Researcher: The target is the RepB initiator protein from Vibrionaceae, possibly a single domain of it: MKKLNKFREPINVFPASLGAAEQDVFALVLCEISKVVGFNSTQIKQCDDFEKKPIPYQFEFSEEELTTLFQCSVDNLRKTIEPAAKSLVKREVSYSSERGFDVFSPIARARYNMGQPFFIEMAPSVAELLAENVEAGFSEIDFKLFVSLSGRYERRLLKALSQWKHNPSKEVKFKIQDYRDYIGLEDGEYQRTEALVRKTIKKPISDIIEKSEGCWVPTDPEKKGFLLTREGKGRAYTHVTLKLRYDPKAALLL

The starting design is a 65-residue minibinder: EREFTDQERGEAFQAYVLPDDSLNRELTSALDNSAGDDEAYAEALRAYDEEIDRLARKLEAERAQ

Predicted complex (target, then binder):
């Protein structure tokens, strides 16, 4: 049985530049779509004549759900969700190839009036596309862990680690420039290695280890979850190795 | 034939699975979908390990050339 606090992320749906609240709002929608996909999959296996529930493209979230999620008062809820909603409505997702393109917005409409649920609407075809991607293959992400993380790089790293859950070596080594590309940094961000490490590696890994309650475990002797090495001529670090493993048995106990 | 170490399997994972979104999602979702059913998980893990070993042999052959 799929837990209510998990969602399925189709890889490469969004630019890596999303803020924490934007990522949380979109994950809420993915969680609701994932529930319907999982329900349909289970019922089809159990019932020969089962007619699939339609994929939802309109969503409502109560003020109570959102104040719990964002750890804010109802009076401050608008300040949290309005910027994220405006940003998501403006975002362009673009797939392009030699033979064509596909361009769409993650959400089409968002509405909030005090005392009423937060309403989100996406194009029905976009909701169907997301559902199809979830059925075809996905990275399952712990929603409770995801929304508990402190910032946007913590969320980006958890999404990336979710693709690595079953990496046999329990580590991944990057040249630092390749890591910058992997986590979605722009050319001008965190050019100093010390800031890069602190903001996009050390803090996110520590946050994930602490909040995952045993699901993500450091594999290095010092329990930091990463290692920096100097493999070039100079004194600068040239590589980062992420040293984490996923424990599916711990995830089941939660 | 020969048994690959976890490091060799990890190198194959990084070379072939991680850059292939479709393959990565298929392999990881199979394990995640079965995590609550010990028999299904064991079957999914066997299939996963067989594919990783196949890719490790492929990588070894490419490096020998």
């Amino acid at each position: 049985m799929k837990k209510l606090n998990k969602f399925r992320e189709p890889i490469n749906v969004f630019p890596a530049s999303l803020g924490a609240a934007e990522q949380d709002v979109f994950a809420l929608v993915l969680c609701e779509i994932s529930k319907v996909v999982g329900f349909n999959s289970t019922q089809i296996k159990q019932c020969d004549d089962f007619e699939k529930k339609p994929i939802p493209y309109q969503f409502e979230f109560s003020e109570e759900e959102l104040t719990t999620l964002f750890q804010c008062s109802v009076d401050n809820l608008r300040k949290t969700i309005e910027p994220a909603a405006k940003s998501l409505v403006k975002r362009e997702v673009s797939y392009s190839s030699e033979r064509g393109f596909d361009v769409f917005s993650p959400i089409a409409r968002a509405r909030y009036n005090m005392g009423q649920p937060f309403f989100i609407e996406m194009a029905p075809s976009v909701a169907e596309l997301l559902a199809e991607n979830v059925e075809a293959g996905f990275s399952e992400i712990d929603f409770k862990l995801f929304v508990s993380l402190s910032g946007r790089y913590e969320r980006r790293l958890l999404k990336a680690l979710s693709q690595w859950k079953h990496n046999p070596s329990k580590e991944v080594k990057f040249k630092i420039q390749d890591y910058r590309d992997y986590i979605g940094l722009e050319d001008g961000e965190y050019q100093r290695t010390e800031a890069l490490v602190r903001k996009t590696i050390k803090k996110p890994i520590s946050d994930i280890i602490e909040k995952s309650e045993g699901c993500w475990v450091p594999t290095d002797p010092e329990k930091k979850g990463f290692l920096l090495t100097r493999e070039g001529k100079g004194r600068a670090y040239t590589h980062v190795t992420l040293k984490l493993r996923y424990d599916p048995k711990a995830a089941l106990l939660l | 034939e020969r048994e690959f170490t976890d490091q060799e399997r990890g190198e194959a994972f990084q070379a072939y699975v991680l850059p292939d979104d479709s393959l990565n999602r298929e392999l990881t979702s199979a394990l995640d979908n079965s995590a609550g059913d010990d028999e299904a998980y064991a079957e999914a893990l066997r299939a996963y390990d067989e594919e990783i070993d196949r890719l490790a042999r492929k990588l070894e052959a490419e490096r020998a050339q």

Where does it sit?

Modeller: The structures and binding outcomes here are all computed, and none is measured. The binder's three helices gather around target residues Trp164 to Pro168, a stretch that is mostly loop. Its second helix also reaches the target's Ile11, Gly137, Phe138 and Glu140, while binder Asp38 forms a salt bridge with target Lys249.

Researcher: What does arginine 25 to tryptophan do, in the second helix?

Modeller: It is expected to help, and the mutant becomes the baseline for comparison. Arginine lies against target Ile11, Gly137 and Phe138. With tryptophan, the binder shifts and the ring rests on Phe138 and Glu140. A broad aromatic face probably suits this surface better than a flexible, charged chain.

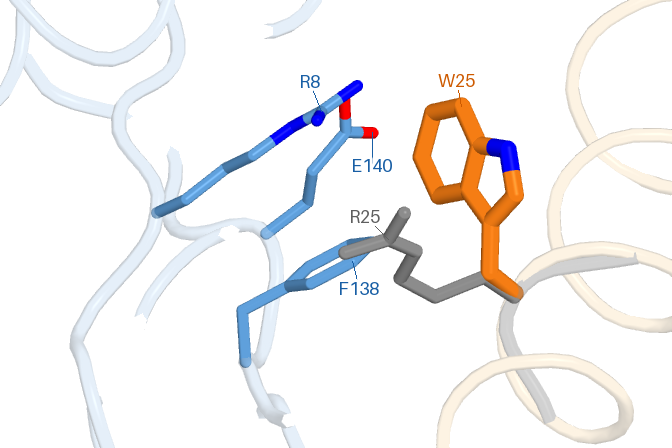
Arginine 25 to tryptophan by target Arg8, Phe138 and Glu140, with the old binder overlaid on the new pose, the old side chain gray, the new orange and the target blue. Each close-up shows one of several predicted models, with close polar atoms joined by dashes; the discussion ignores those that don't recur across predictions.

Researcher: And aspartate 21 to proline, earlier in that helix?

Modeller: This is also expected to help, and is kept. Aspartate touches only target Gly137, whereas proline reaches Ile11 as well. Its nonpolar ring may fit these neighbours better than a charge, and proline is often comfortable at the start of a helix.

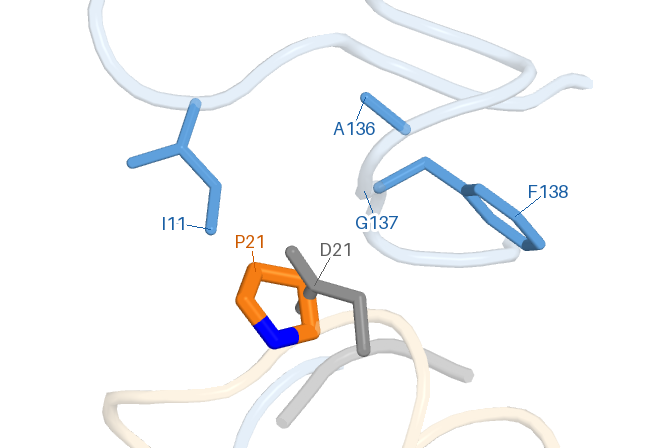
Aspartate 21 to proline, beside target Ile11, Gly137 and Phe138.

Researcher: What about asparagine 24 to glutamine?

Modeller: The mutation is expected to hurt, so asparagine stays. Both amides hydrogen-bond from the second helix to the backbone of target Gln163, so the contacts don't explain the difference.

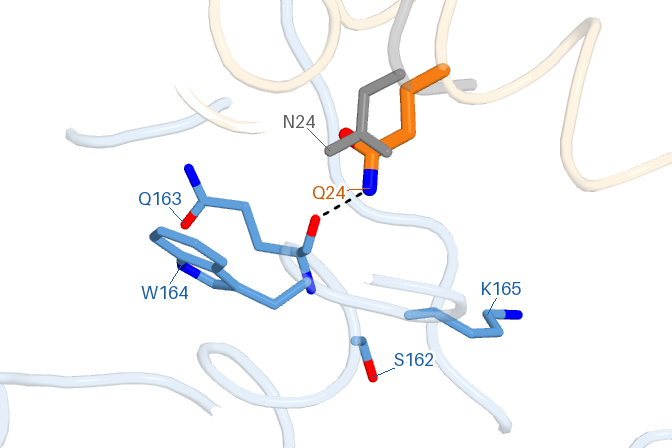
Asparagine 24 to glutamine, with target Ser162 through Lys165.

Researcher: And asparagine 24 to histidine?

Modeller: It is expected to make little difference, and the baseline stands. Histidine keeps the backbone hydrogen bond to target Gln163 and leans against that residue, with no evident gain.

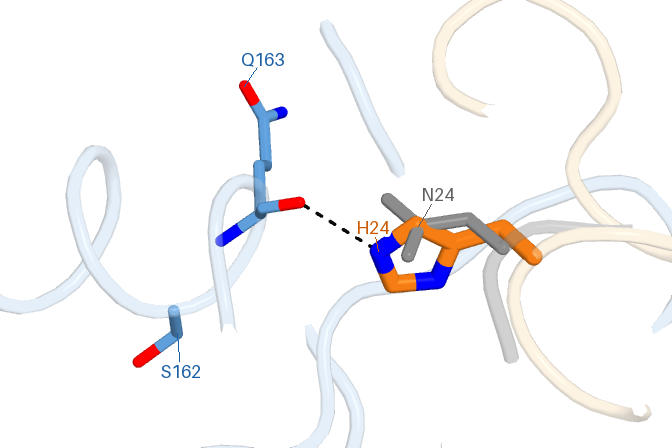
Asparagine 24 to histidine, near target Ser162 and Gln163.

Researcher: How does a mutant fare with proline 21 to tyrosine, tryptophan 25 to tyrosine and leucine 31 to histidine?

Modeller: Together they are expected to hurt badly, and none is kept. Binder Tyr21 only grazes target Ile11, and Tyr25 holds target Phe138 but loses Glu140. Binder His31 adds a hydrogen bond to target His166, yet binder Ala35 and Asp38 lose their hold on the target's Pro248 and Lys249 patch. The blame can't be pinned on one mutation.

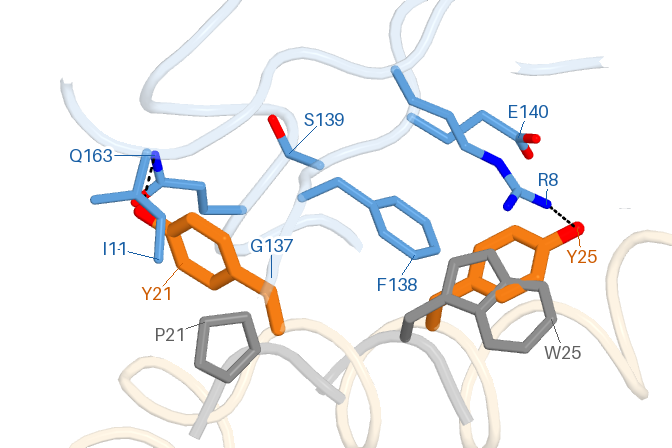
Tryptophan 25 to tyrosine and proline 21 to tyrosine, near target Ile11, Phe138 and Glu140.

Researcher: What of leucine 18 to valine, serine 22 to proline and tyrosine 48 to phenylalanine?

Modeller: The set is expected to help, and all three join the baseline. In the binder's loop, Val18 stays on target Trp164 and gives up Gln163. Binder Pro22 brushes target Ala136, where serine has no lasting contact. In the third helix, Phe48 loses tyrosine's hydrogen bond to the backbone of target His166 but lies against both His166 and Pro168. Better nonpolar fit or a stiffer backbone could contribute, though no mutation is isolated.

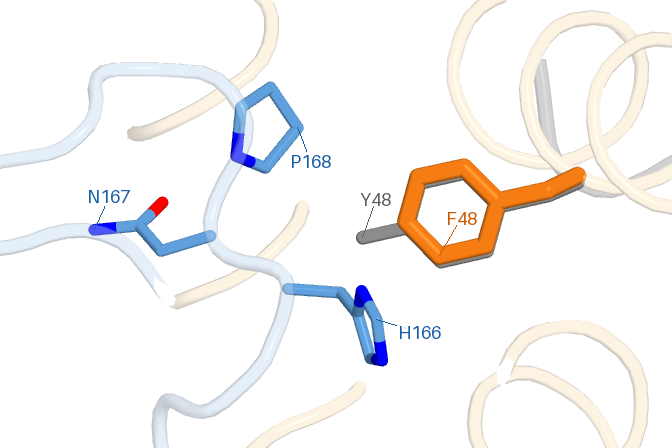
Tyrosine 48 to phenylalanine, with target His166, Asn167 and Pro168.

Researcher: And alanine 35 to proline, late in the second helix?

Modeller: That is expected to hurt severely, so alanine stays. Both residues nestle against target Pro248, Lys249 and Leu252, so the contacts offer no explanation. Proline lacks a backbone amide hydrogen and may distort this end of the helix.

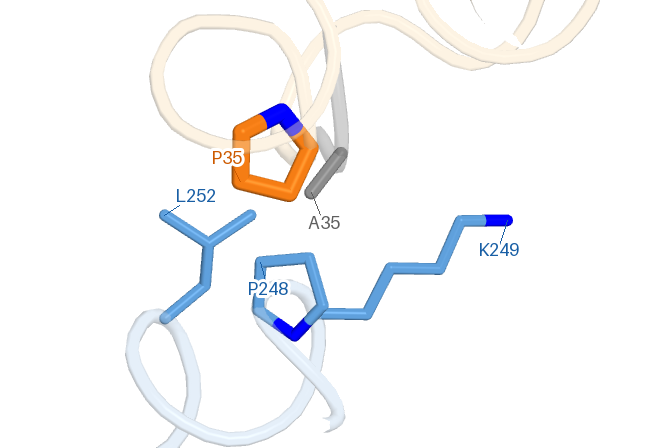
Alanine 35 to proline, facing target Pro248, Lys249 and Leu252.

Researcher: What happens with valine 18 to serine?

Modeller: It is expected to hurt a great deal and is dropped. Serine leaves target Trp164 and merely skims Ile11. Binder Pro21 also loses target Gly137, and binder Asn24 its hydrogen bond to target Gln163. Leucine and valine both reach Trp164, suggesting that a nonpolar side chain here anchors the region.

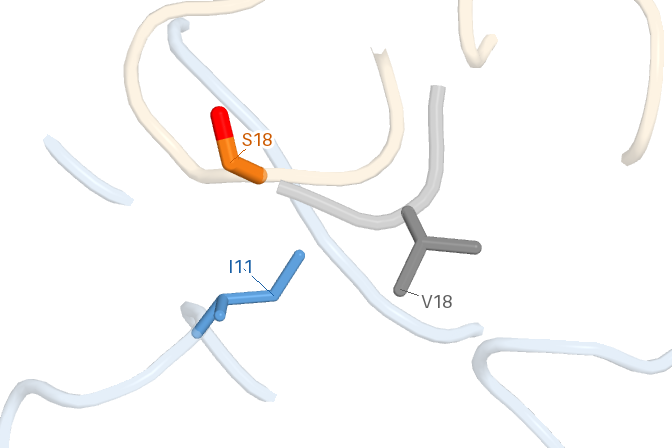
Valine 18 to serine near target Ile11, with the old binder overlaid on the new pose.

Researcher: And aspartate 6 to isoleucine, in the first helix?

Modeller: This one is expected to hurt greatly, leaving the baseline unchanged. Aspartate makes only glancing contact with target Pro168 and Ser169, yet the mutant cannot be placed reliably on the target. Such faint contacts don't explain that; perhaps aspartate stabilizes the start of its helix.

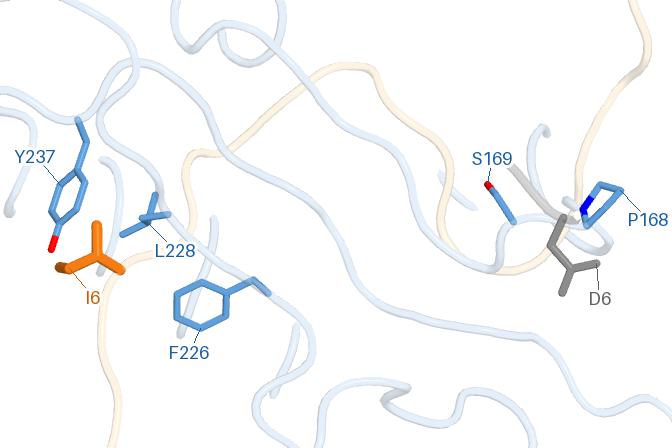
Aspartate 6 to isoleucine, overlaid on the baseline pose near target Pro168, Ser169 and Tyr237.

Researcher: How about glutamate 1 to glycine, tryptophan 25 to arginine and glutamate 26 to valine?

Modeller: The combination is expected to hurt sharply and is discarded. Binder positions 1 and 26 have no persistent target contact before or after. Arg25 returns to target Ile11, Gly137 and Phe138, and the binder shifts, gaining some contacts while its Pro21 leaves target Gly137 and its Ala35 leaves target Pro248. Losing tryptophan is the likeliest cause, given its earlier benefit alone, but the other mutations may contribute.

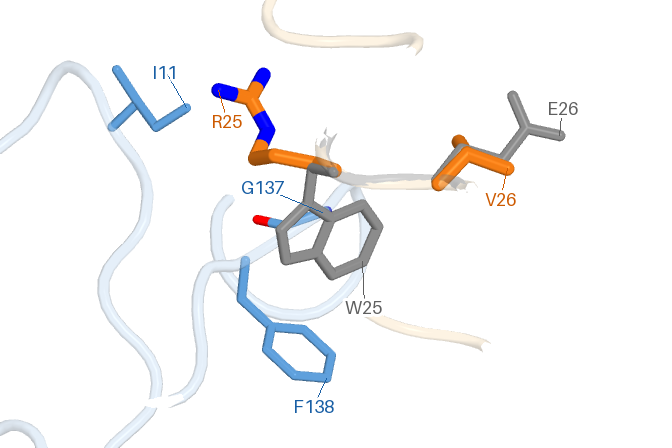
Tryptophan 25 to arginine and glutamate 26 to valine by target Ile11, Gly137 and Phe138, with the old binder overlaid on the new pose.

Researcher: What about glutamate 3 to lysine with asparagine 24 to histidine?

Modeller: The pair is expected to help, and both carry forward. Binder His24 hydrogen-bonds to the backbone of target Lys165 as well as Gln163, and rests against Lys165. Binder Pro21, Thr28 and Asp32 gain contacts with target Phe138, Lys165 and Pro248, respectively. Position 3, in a loop, has no regular partner either way. The added hydrogen bond may matter, but histidine alone is neutral on an earlier baseline, so the credit is uncertain.

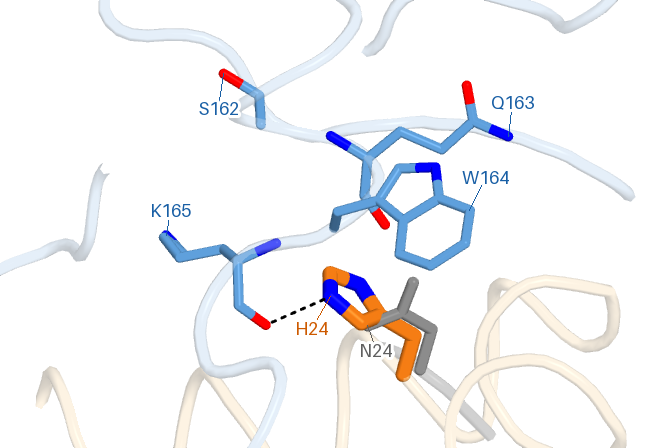
Asparagine 24 to histidine, alongside target Ser162 through Lys165.

Researcher: And arginine 9 to lysine, proline 21 to glycine and tryptophan 25 to arginine?

Modeller: These are expected to hurt heavily, so the baseline holds. Binder Lys9 keeps arginine's contact with target Pro168, but Gly21 lets go of target Gly137 and Phe138. Binder Arg25 touches target Phe138 and bonds to its backbone, while tryptophan's contact and hydrogen bond with Glu140 disappear. Binder Asp32 also ends up near that glutamate's like charge. Removing both rings plausibly loosens this patch.

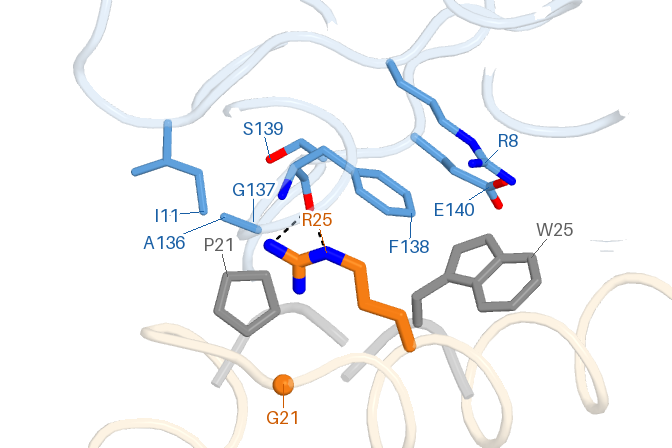
Tryptophan 25 to arginine and proline 21 to glycine, near target Gly137, Phe138 and Glu140.

Researcher: What does leucine 31 to proline do?

Modeller: It is expected to hurt badly and is not kept. Leucine sits against target His166, while the mutant has no dependable placement. Proline probably disrupts the second helix, which carries much of the interface.

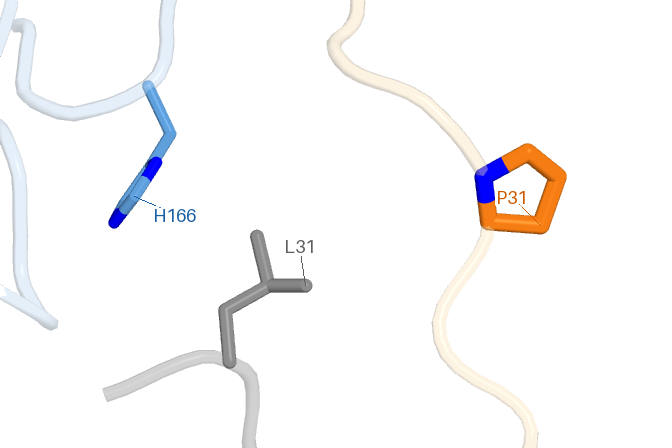
Leucine 31 to proline, overlaid on the baseline pose beside target His166.

Researcher: And alanine 35 to glutamine?

Modeller: Glutamine is expected to hurt greatly, so alanine remains. It touches target Pro248 and Leu252 but loses Lys249, and binder Asp38's salt bridge to that lysine breaks. Taken with the proline mutant, this suggests a need for a small residue that favors a helix.

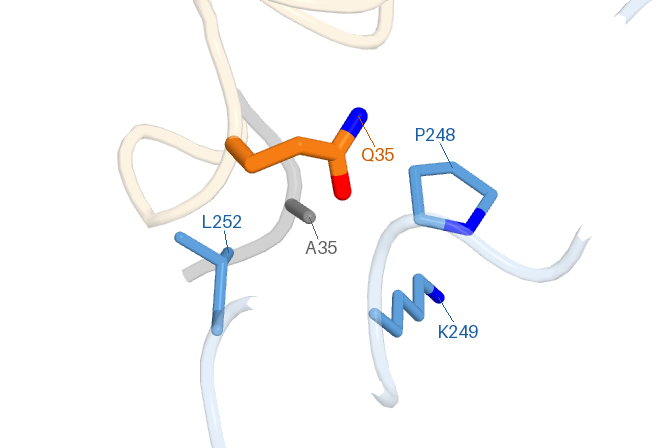
Alanine 35 to glutamine, with target Pro248, Lys249 and Leu252.

Researcher: How does phenylalanine 48 to methionine fare?

Modeller: It is expected to hurt a lot and is set aside. Methionine keeps target His166 but misses Pro168, and binder Trp25 and Thr28 lose packing with target Glu140 and Lys165, respectively. Tyrosine also lacks the Pro168 contact, so a plain aromatic ring may span this loop best.

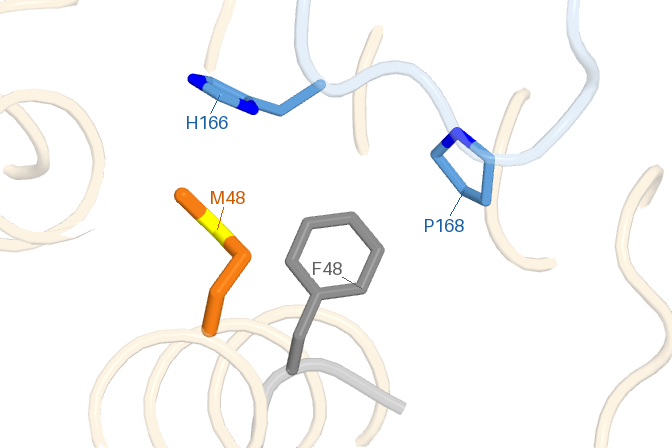
Phenylalanine 48 to methionine, beside target His166 and Pro168.

Researcher: And histidine 24 to tryptophan with tyrosine 41 to tryptophan?

Modeller: The two are expected to hurt severely, and neither is kept. Binder Trp24 retains the backbone hydrogen bond to target Gln163 but loses Lys165. In the third helix, Trp41 adds target Pro248 to tyrosine's Lys249 contact, while binder Asp32 leaves Pro248 and lies near the negative charge of target Glu140. Extra bulk at either position could be responsible.

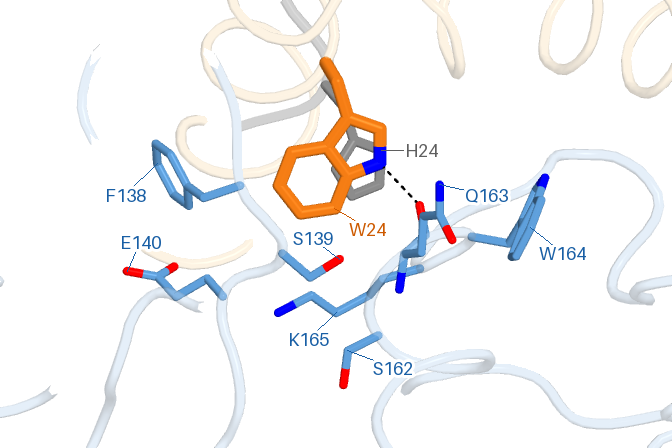
Histidine 24 to tryptophan, among target Phe138, Glu140, Gln163 and Lys165.

Researcher: Which design is best overall?

Modeller: The baseline carrying Lys3, Val18, Pro21, Pro22, His24, Trp25 and Phe48, which has a confidently modelled interface and is predicted to bind far better than the start: ERKFTDQERGEAFQAYVVPDPPLHWELTSALDNSAGDDEAYAEALRAFDEEIDRLARKLEAERAQ

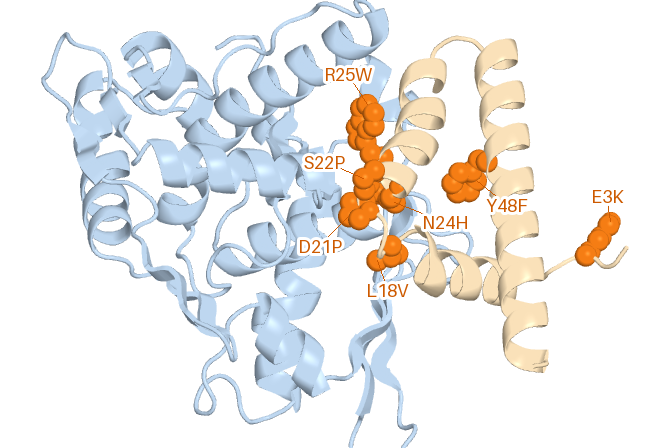
The whole final complex, with the target pale blue, the binder pale orange and the side chains that differ from the start as orange spheres.

Researcher: What does this target want from a binder?

Modeller: The predictions favor nonpolar cover for the target's Trp164 to Pro168 stretch, supplied by binder Phe13, Val18, Leu31, Phe48 and Ile52. Around target Phe138, they favor proline at binder position 21 and tryptophan at 25. Polar side chains link these patches: binder His24 bonds to the target backbone, where asparagine also serves, and binder Asp32 pairs with target Lys165 and His166. Against the target helix bearing Lys249, they favor a small alanine at 35 beside the salt bridge from Asp38.

They disfavor proline at binder positions 31 and 35, though it fits early in that helix, along with glutamine at 24 or 35, serine at 18, arginine at 25 and methionine at 48. They also favor aspartate over isoleucine at 6, even though it hardly meets the target.